Target, a PEGA domain-containing protein from unclassified Caudoviricetes: MLLQILPNPGGDPETFDLTFNVTDADGAVEGASVTVDNKTCTTGSAGCCTIKGVAKGEQTVVVSKTGYNDYSSSITVSANDTVSVVLTKG

Starting binder, an antibody Fv with heavy chain VH and light chain VL: VH: QVQLQESGPGLVKPSETLSLTCTVSGGSISSGGYHWGWIRQPPGKGLEWIGSINTGGSTDYNPSLKSRVTISVDTSKNQFSLKMNSMTAADTAVYYCARLQRVIVLSPGSGSSFAAFYWGQGTLVTVSS VL: QSALTQPPSVSGAPGQRVAISCTGSSANIGAGYNVHWYQQLPRTAPKLLIYGNTVRASGVPDRFSGSQSGTSASLVITGLQPEDEADYFCQSEDLSLRALVFGTGTKVTVL

Structure prediction before any mutation:
């Protein structure tokens, strides 16, 4: 009887869901566009949004909104994660 | 609202193994993408991170304690646990469980670090003959 | 030696300003790891006060503020109140220790 847990022949297909909480010094930031792995979500009134299906590995997080500095950061994606992002105004 | 509660023995003999459990309520340990950690505080002293486990089951331990520590998750009971072998008097402390969350600051020279957003109330563990 | 050093105590009269330093190094704050602050009231668990260098946690009054510069961070309490009497800890990560690290702690006394 063979064990039927097989690796994906095309590489590592693992993906994970990332939830972002975006804030600045004044609190939650609504309407921020969060981009990871060429996928985007927009934060709601609580400053949160979720990107599903992010590939495992090193990923770049970009958060943009008018009036804020456009910086990016790297994260290592290895499981579902909730990430608190702090922005500074431009 | 998420709540964390430590349980386990308050007294451990030298050389024995400490076993603590943290019960999570008001939320699922397997959802939301959080990290679940243990932090201790000797009486009247500061805080020391012991280790943590993520939703995928990967652990990260303080290298100073790594040889004696195991953290695990039981998703069916909504709990995570700490085992620490070879206890000594120096391990007497209040032990806290916590929910950790990654924080990224988007600014020049920025990086990340984990913060403990929720804490249990703590449980005193005394190591004594 | 501790990776993050704080003064053991600071004190002030009600209404005054106190500042708590958190002195790190190039292995932690200076490597870009951001700083979090916790308040620990007597005989209670720590509670997150400031995260990401500057952001107040939910319910934290605006008389608390945080900053970071170089290898150090600071927590400032303006309009000091009797209920602010507590222990305060900074926290970051350390590249050399490969660990989350807490500061040595500061007791704030309200005179």
């Amino acid at each position: 009887m063979l064990l039927q847990i097989l690796p994906n022949p095309g590489g590592d297909p693992e993906t994970f869901d990332l939830t972002f909480n975006v804030t600045d010094a004044d609190g939650a930031v609504e309407g921020a566009s969060v981009t990871v792995d060429n996928k985007t979500c927009t934060t709601g009134s609580a400053g949160c949004c979720t990107i599903k299906g992010v590939a495992k590995g090193e990923q770049t997080v970009v958060v943009s909104k008018t009036g804020y500095n456009d910086y990016s950061s790297s994260i290592t994606v290895s499981a579902n994660d909730t990430v608190s992002v702090v922005l500074t105004k431009g | 609202q998420v709540q964390l509660q430590e349980s386990g023995p308050g007294l451990v003999k030298p050389s024995e193994t400490l076993s603590l459990t943290c019960t999570v309520s008001g939320g699922s340990i397997s959802s939301g993408g959080y990290h679940w950690g243990w932090i201790r505080q000797p009486p009247g002293k500061g805080l020391e991170w012991i280790g943590s486990i993520n939703t995928g089951g990967s652990t990260d331990y303080n290298p100073s304690l790594k040889s004696r520590v195991t953290i695990s998750v039981d998703t069916s009971k909504n709990q995570f646990s700490l085992k620490m072998n070879s206890m000594t008097a120096a391990d007497t402390a209040v032990y806290y469980c916590a929910r950790l969350q990654r924080v990224i600051v988007l600014s020049p020279g920025s990086g990340s670090s984990f913060a403990a957003f929720y804490w249990g109330q703590g449980t005193l563990v005394t190591v004594s003959s | 030696q501790s990776a993050l050093t704080q003064p053991p105590s600071v004190s002030g009269a009600p209404g005054q300003r106190v500042a708590i330093s958190c002195t790190g190094s190039s292995a932690n704050i200076g490597a870009g790891y951001n700083v979090h602050w916790y308040q620990q009231l007597p005989r209670t668990a720590p509670k997150l006060l400031i995260y990401g260098n500057t952001v107040r946690a939910s319910g934290v009054p605006d008389r608390f503020s945080g900053s970071q510069s170089g290898t150090s961070a600071s927590l400032v309490i303006t309009g000091l109140q009797p209920e602010d009497e507590a222990d305060y800890f900074c926290q970051s990560e350390d590249l050399s220790l490969r660990a989350l690290v807490f500061g040595t702690g500061t007791k704030v006394t309200v005179l």

Residues marked H: or L: belong to the binder's heavy or light chain, and residues with no prefix belong to the target. Numbers run sequentially along each chain as shown. Every structure and every binding outcome discussed here is computed; none has been measured.

What does the binder face? Mostly β-strands. One stretch, D81 to T88, alternates small polar residues with greasy ones such as V83, V85 and V86. Beside it lie V61 to V63 and S72 to T76, while Y71, D24, A25 and S78 to N80 sit in loops. The site is therefore largely nonpolar, with hydroxyls scattered across it and an acid, D81, near one end.

In the starting model, the long heavy-chain loop CDR-H3 does most of the work. H:R102 forms a salt bridge with D81. H:I104 and H:L106 cover the greasy residues, while their backbones hydrogen-bond to the target's backbone. H:G33 and H:Y34 in CDR-H1 meet T82, and L:Y51 and L:V55 rest against V86.

## Mutant 1: H:G33S/H:I104N/H:S107T

Does H:G33S/H:I104N/H:S107T strengthen how the binder holds onto the target?

Result: No, binding is predicted to get much weaker. The running best remains the starting design. Before the change, H:G33 pairs with T82 through backbone, H:I104 sits against I75 and V83, and H:S107 only grazes Y71 and T88. Afterwards the model finds no placement it trusts, so there are no new contacts to read. A likely contributor is H:I104N, which puts a polar side chain where a greasy one met greasy neighbours, but the three mutations are not separated.

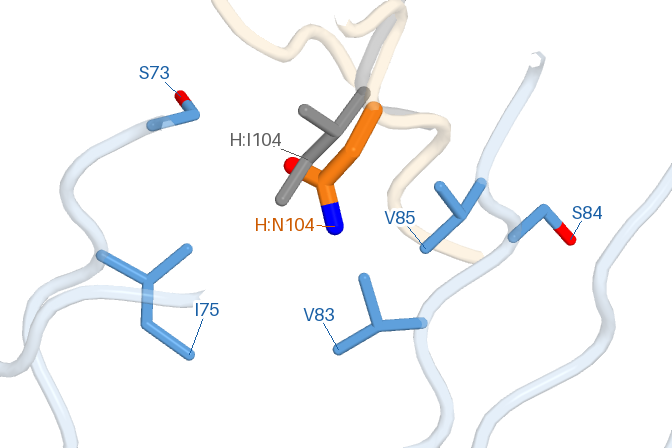
H:I104N laid onto the earlier design's pose, with the old side chain gray, the new one orange and target residues S73, I75, V83, S84 and V85 blue. The close-ups each come from a single predicted structure, whose polar contacts are dashed; the text counts only contacts that most of the models share.

## Mutant 2: H:F117Y

Could someone tell me whether H:F117Y is likely to hurt the interaction with the target?

Result: No, the prediction is that it should actually help. H:F117Y is carried forward into the running best. This residue lies near the end of CDR-H3, where phenylalanine makes only marginal contact with S84. Tyrosine keeps the aromatic ring and adds a hydroxyl, and the model now shows a hydrogen bond to S84. That new polar contact probably accounts for the gain.

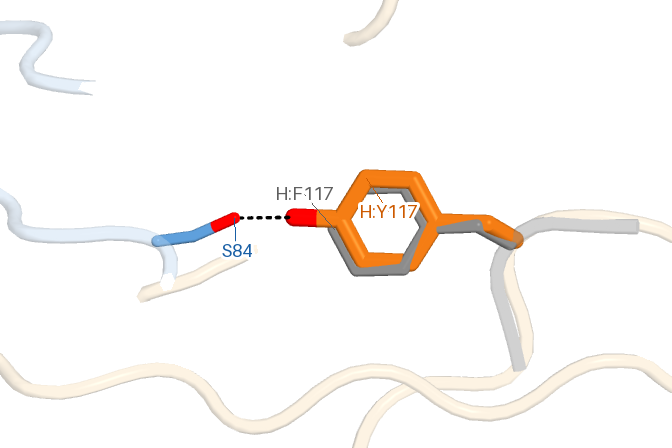
H:F117Y beside target residue S84.

## Mutant 3: H:L106W

Is the H:L106W variant worse at binding the target than the running best?

Result: Yes, it is predicted to be far worse, and the running best stands. Yet look at the contacts. In the middle of CDR-H3, H:L106 covers V63, Y71, S72, S73, V85 and L87. Tryptophan keeps all of these, adds V61 and V62, and hydrogen-bonds to the backbone of Y71. H:T55 also gains a hydrogen bond to the backbone of N80, while H:I104 lets go of I75. The contact list does not explain so large a loss; perhaps the bulky ring fits only at a cost that the list doesn't show.

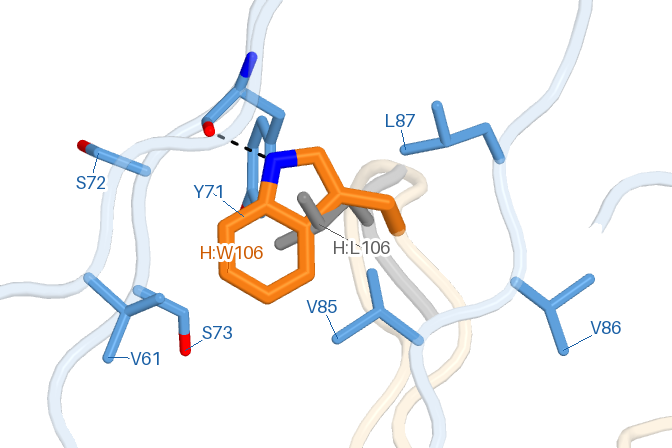
H:L106W among target residues V61, Y71, S72, S73, V85, V86 and L87.

## Mutant 4: H:V103L

How does H:V103L look for binding?

Result: Poor; binding is predicted to deteriorate badly. The running best keeps its valine, which sits in CDR-H3 against S84. With leucine, the model no longer settles on a reliable placement. Both side chains are greasy, so polarity is not the issue. Leucine is larger, and the likeliest reading is that this spot has little room to spare.

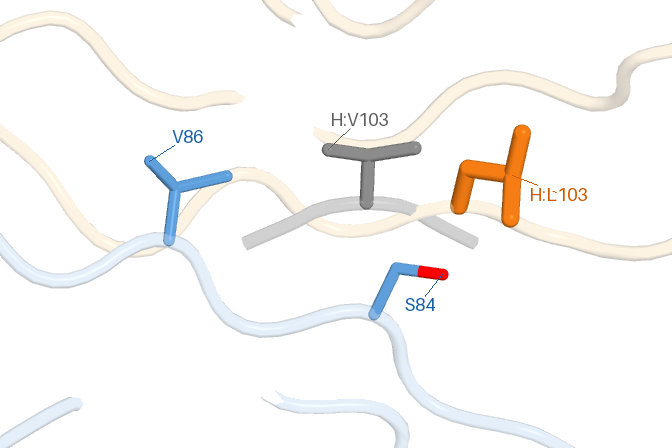
H:V103L near target residues S84 and V86.

## Mutant 5: H:Y34L/H:V105Y/H:Y117A

What is the net effect on binding when the running best is altered to give the H:Y34L/H:V105Y/H:Y117A variant?

Result: A large net loss in predicted binding, so nothing is carried forward. In the running best, H:Y34 lies against T82, H:V105 against V86, and H:Y117 hydrogen-bonds to S84. The altered design has no dependable pose. H:Y117A certainly removes the hydroxyl that made the bond to S84, which may contribute, but the trial cannot divide the blame among the three.

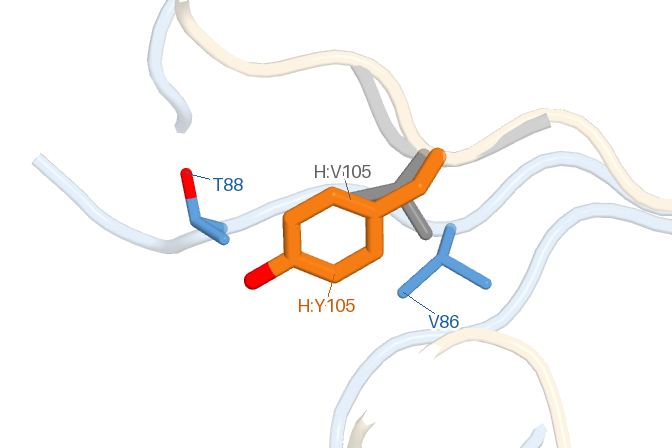
H:V105Y near target residues V86 and T88.

## Mutant 6: L:Y51L

Would L:Y51L tighten or loosen the grip on the target?

Result: Loosen it, and by a wide margin, according to the prediction. The running best keeps tyrosine here. L:Y51 is a framework residue beside CDR-L2, and its side chain rests against V86. Leucine makes only a glancing contact there, and H:R102 also loses its contact with V83. Leucine is greasy enough for V86 but has no broad aromatic ring, which probably leaves the valine less well covered.

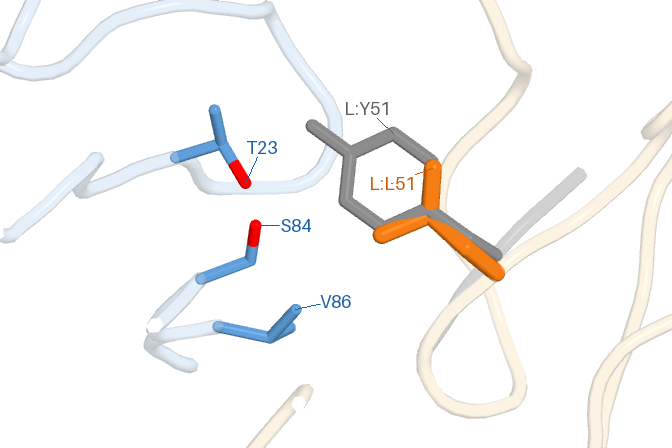
L:Y51L near target residues T23, S84 and V86.

## Mutant 7: H:T55V/H:L106F/L:V55F

Does H:T55V/H:L106F/L:V55F strengthen how the binder holds onto the target?

Result: No, binding is predicted to get much weaker, and the running best is unchanged. The three positions start out quite differently: H:T55 in CDR-H2 just brushes N80, H:L106 fills the greasy centre of the site, and L:V55 in CDR-L2 covers V86. The model offers no trustworthy pose for the new version. Two of the mutations bring in large aromatic rings, so crowding is a fair guess, though no single mutation can be blamed.

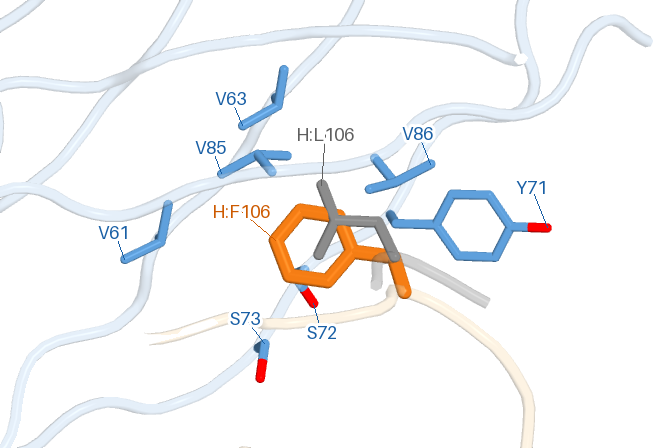
H:L106F among target residues V61, V63, Y71, S72, S73, V85 and V86.

## Mutant 8: H:V105D/H:L106R/L:V55A

Could someone tell me whether H:V105D/H:L106R/L:V55A is likely to hurt the interaction with the target?

Result: Yes, it likely hurts it, so the running best stays put. H:V105 gives up V86, and its replacement, aspartate, hydrogen-bonds to Y71 through backbone only. H:L106 gives up its greasy neighbours and its backbone bond to V86; arginine touches just Y71. L:V55A still reaches V86. New contacts appear, including a hydrogen bond from L:Y51 to T23, but H:R102 loses V83 and H:P108 loses Y71. Charged side chains facing a nonpolar patch are the probable trouble, with the share of each mutation unknown.

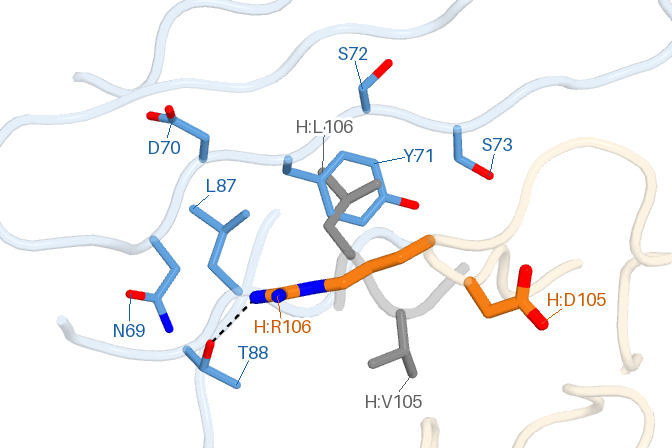
H:L106R and H:V105D near target residues N69, D70, Y71, S72, S73, L87 and T88.

## Mutant 9: L:T54I

Is the L:T54I variant worse at binding the target than the running best?

Result: No, it is predicted to be better, and L:T54I joins the running best. Threonine, in CDR-L2, only skims V86. Isoleucine sits firmly against both A25 and V86, and the neighbouring L:V55 picks up T23. Trading a hydroxyl for more greasy surface plausibly suits these two nonpolar target residues.

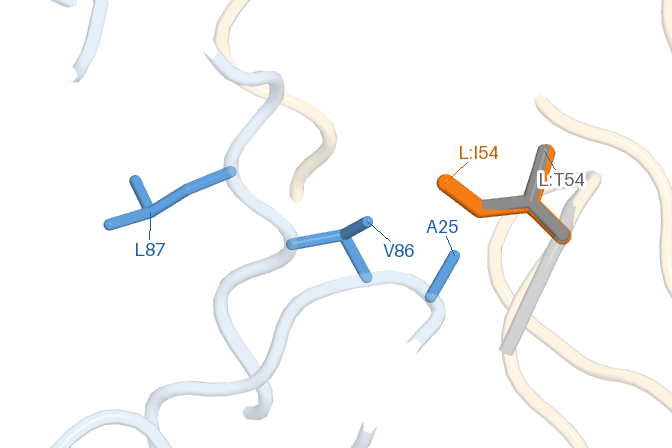
L:T54I against target residues A25, V86 and L87.

## Mutant 10: H:G56Y/H:R102T/H:I104L

How does H:G56Y/H:R102T/H:I104L look for binding?

Result: Poor; binding is predicted to deteriorate, and the running best holds. H:G56Y, in CDR-H2, looks productive, touching F16 and A79 and hydrogen-bonding to N80. H:I104L keeps I75 and both backbone bonds but swaps V83 for V61 and S73. H:R102T still touches V83, yet its salt bridge with D81 becomes an ordinary hydrogen bond. Losing that charge pairing may outweigh the additions, though the mutations were made together.

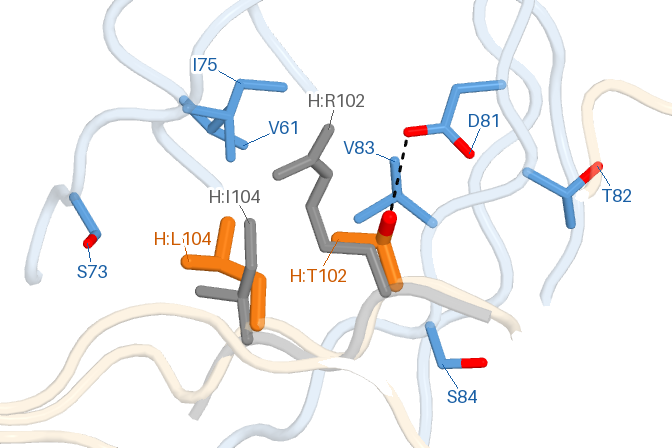
H:I104L and H:R102T near target residues V61, S73, I75, D81, T82, V83 and S84.

## Mutant 11: H:Q101K

What is the net effect on binding when the running best is altered to give the H:Q101K variant?

Result: A net loss in predicted binding, so glutamine stays. H:Q101, in CDR-H3, hydrogen-bonds to S84. Lysine keeps that bond and also lies against T82 and S84, while L:V55 loses T23. The local contacts look no poorer, so they don't explain the result. One possibility is that lysine's positive charge gains little beside uncharged threonine and serine.

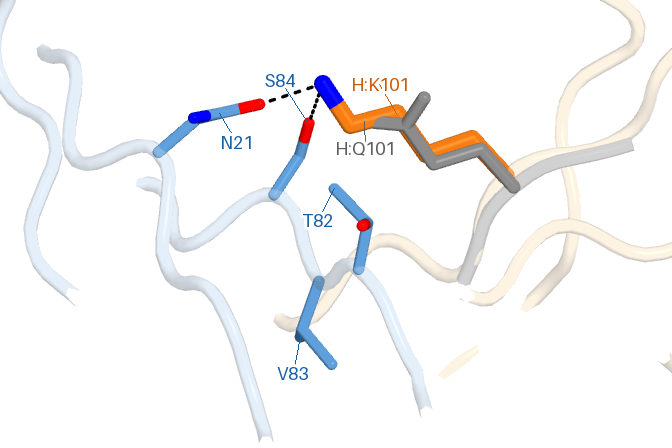
H:Q101K near target residues N21, T82, V83 and S84.

## Mutant 12: H:H35Y/H:L106M/L:L100A

Would H:H35Y/H:L106M/L:L100A tighten or loosen the grip on the target?

Result: Tighten it, the model predicts, and all three mutations enter the running best. H:H35Y, in CDR-H1, still only brushes the target, now at S78 as well as D81. L:L100A, in CDR-L3, has no steady target contact before or after. H:L106M keeps most of the greasy contacts and the backbone bond to V86, trading Y71 for V62. Nearby, H:I104 gains V61 and V85 but loses I75. Methionine is nonpolar like leucine, which fits this patch, but the gain belongs to the trio.

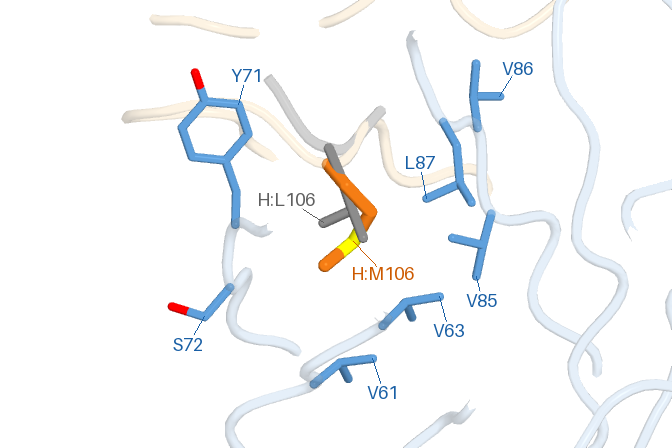
H:L106M among target residues V61, V63, Y71, S72, V85, V86 and L87.

## Mutant 13: H:D60S/H:Q101K/H:S107L

Does H:D60S/H:Q101K/H:S107L strengthen how the binder holds onto the target?

Result: No, binding is predicted to get weaker, and the running best is kept. H:D60, in CDR-H2, has no steady contact in either version. H:S107L merely grazes N69, Y71 and T88. H:Q101K exchanges the hydrogen bond to S84 for one to N21. Elsewhere H:N54 bonds to S78 and H:R102 reaches I75, while H:M106 drops S73. The contacts are mixed and settle nothing, although H:Q101K on its own was also unfavorable.

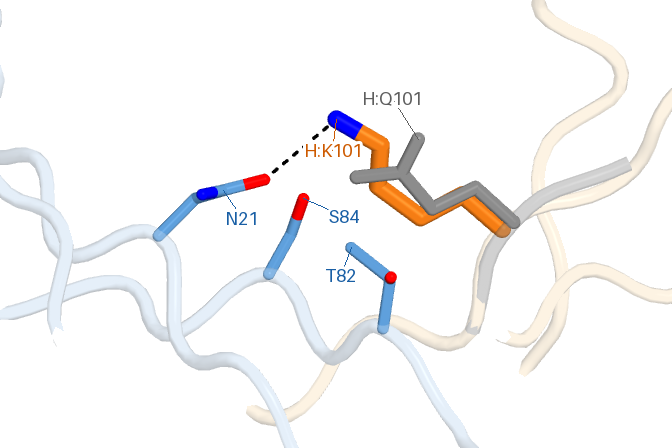
H:Q101K near target residues N21, T82 and S84.

## Mutant 14: H:L100S/H:Q101K/H:V105I

Could someone tell me whether H:L100S/H:Q101K/H:V105I is likely to hurt the interaction with the target?

Result: No, the interaction probably stays about the same, and the running best is not replaced. H:L100, at the start of CDR-H3, has no steady target contact as leucine or as serine. H:Q101K keeps T82 and the bond to S84, and H:V105I still covers V86, as expected for a similar greasy side chain. H:Y35 now hydrogen-bonds to D81 and H:N54 to S78, while L:V55 loses T23. Gains and losses may cancel.

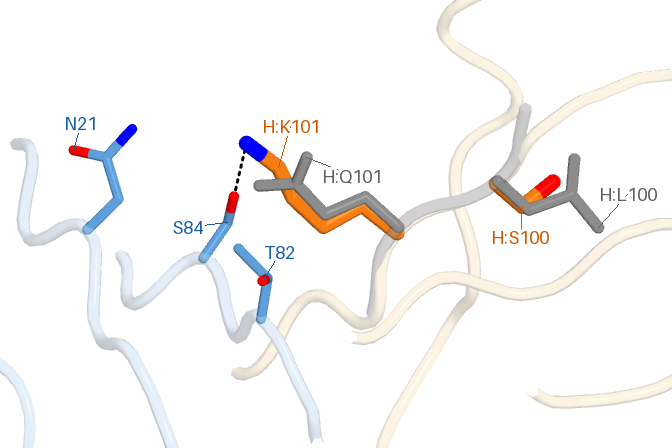
H:Q101K and H:L100S near target residues N21, T82 and S84.

## Mutant 15: H:L100S

Is the H:L100S variant worse at binding the target than the running best?

Result: No, it is predicted to be better, and H:L100S is carried forward. Serine touches the target no more than leucine did. The changes are elsewhere: H:Y35 hydrogen-bonds to D81 and lies against it, and H:R102 reaches I75. The benefit therefore seems indirect, and the contacts don't show how it arises. Since the previous mutant shared this mutation without improving, H:Q101K and H:V105I together appear to cancel the gain.

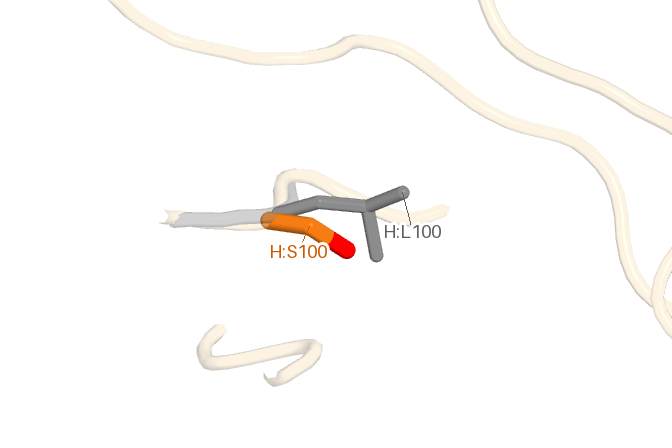
H:L100S, with no target residue close enough to be drawn.

## Where the running best ends

The last mutant is the overall best, predicted to bind far better than the starting design. It carries H:H35Y, H:L100S, H:L106M, H:F117Y, L:T54I and L:L100A.

Final design: VH: QVQLQESGPGLVKPSETLSLTCTVSGGSISSGGYYWGWIRQPPGKGLEWIGSINTGGSTDYNPSLKSRVTISVDTSKNQFSLKMNSMTAADTAVYYCARSQRVIVMSPGSGSSFAAYYWGQGTLVTVSS VL: QSALTQPPSVSGAPGQRVAISCTGSSANIGAGYNVHWYQQLPRTAPKLLIYGNIVRASGVPDRFSGSQSGTSASLVITGLQPEDEADYFCQSEDLSLRAAVFGTGTKVTVL

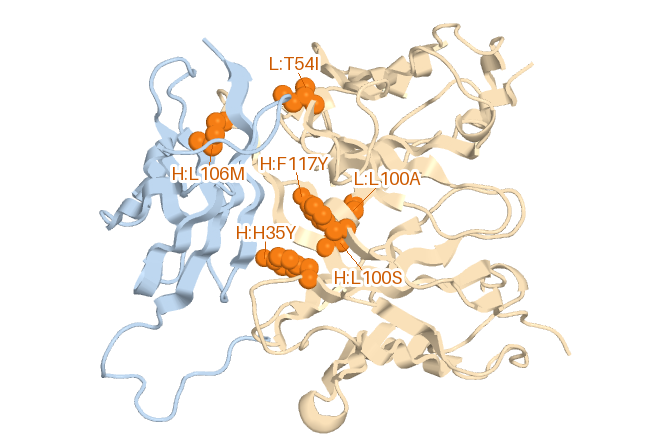
The whole final complex, with the target pale blue, the binder pale orange and the side chains that differ from the start shown as orange spheres.

## What this target wants from a binder

The predictions favor a greasy CDR-H3 core lined up along S84 to V86. Position H:106 wants a flexible, nonpolar side chain: leucine serves and methionine sits in the best design, while tryptophan alone is strongly unfavorable, and phenylalanine and arginine appear only in losing combinations. H:103 favors compact valine over leucine. H:104 and H:105 suit isoleucine and valine, and isoleucine may be tolerated at H:105; polar or charged replacements there fared badly, but always in company.

Around that core, polar partners matter. Keep arginine at H:102 for D81, tyrosine at H:117 for S84, and glutamine rather than lysine at H:101. Tyrosine at H:35 can also reach D81, though its own contribution was never isolated. On the light chain, the predictions favor tyrosine at L:51 and isoleucine at L:54 around A25 and V86, with valine kept at L:55.

What should you avoid? Oversized rings in the greasy centre, charge facing the valines, and the assumption that more contacts mean better predicted binding. H:L106W gains contacts and fares much worse; H:L100S touches nothing and helps.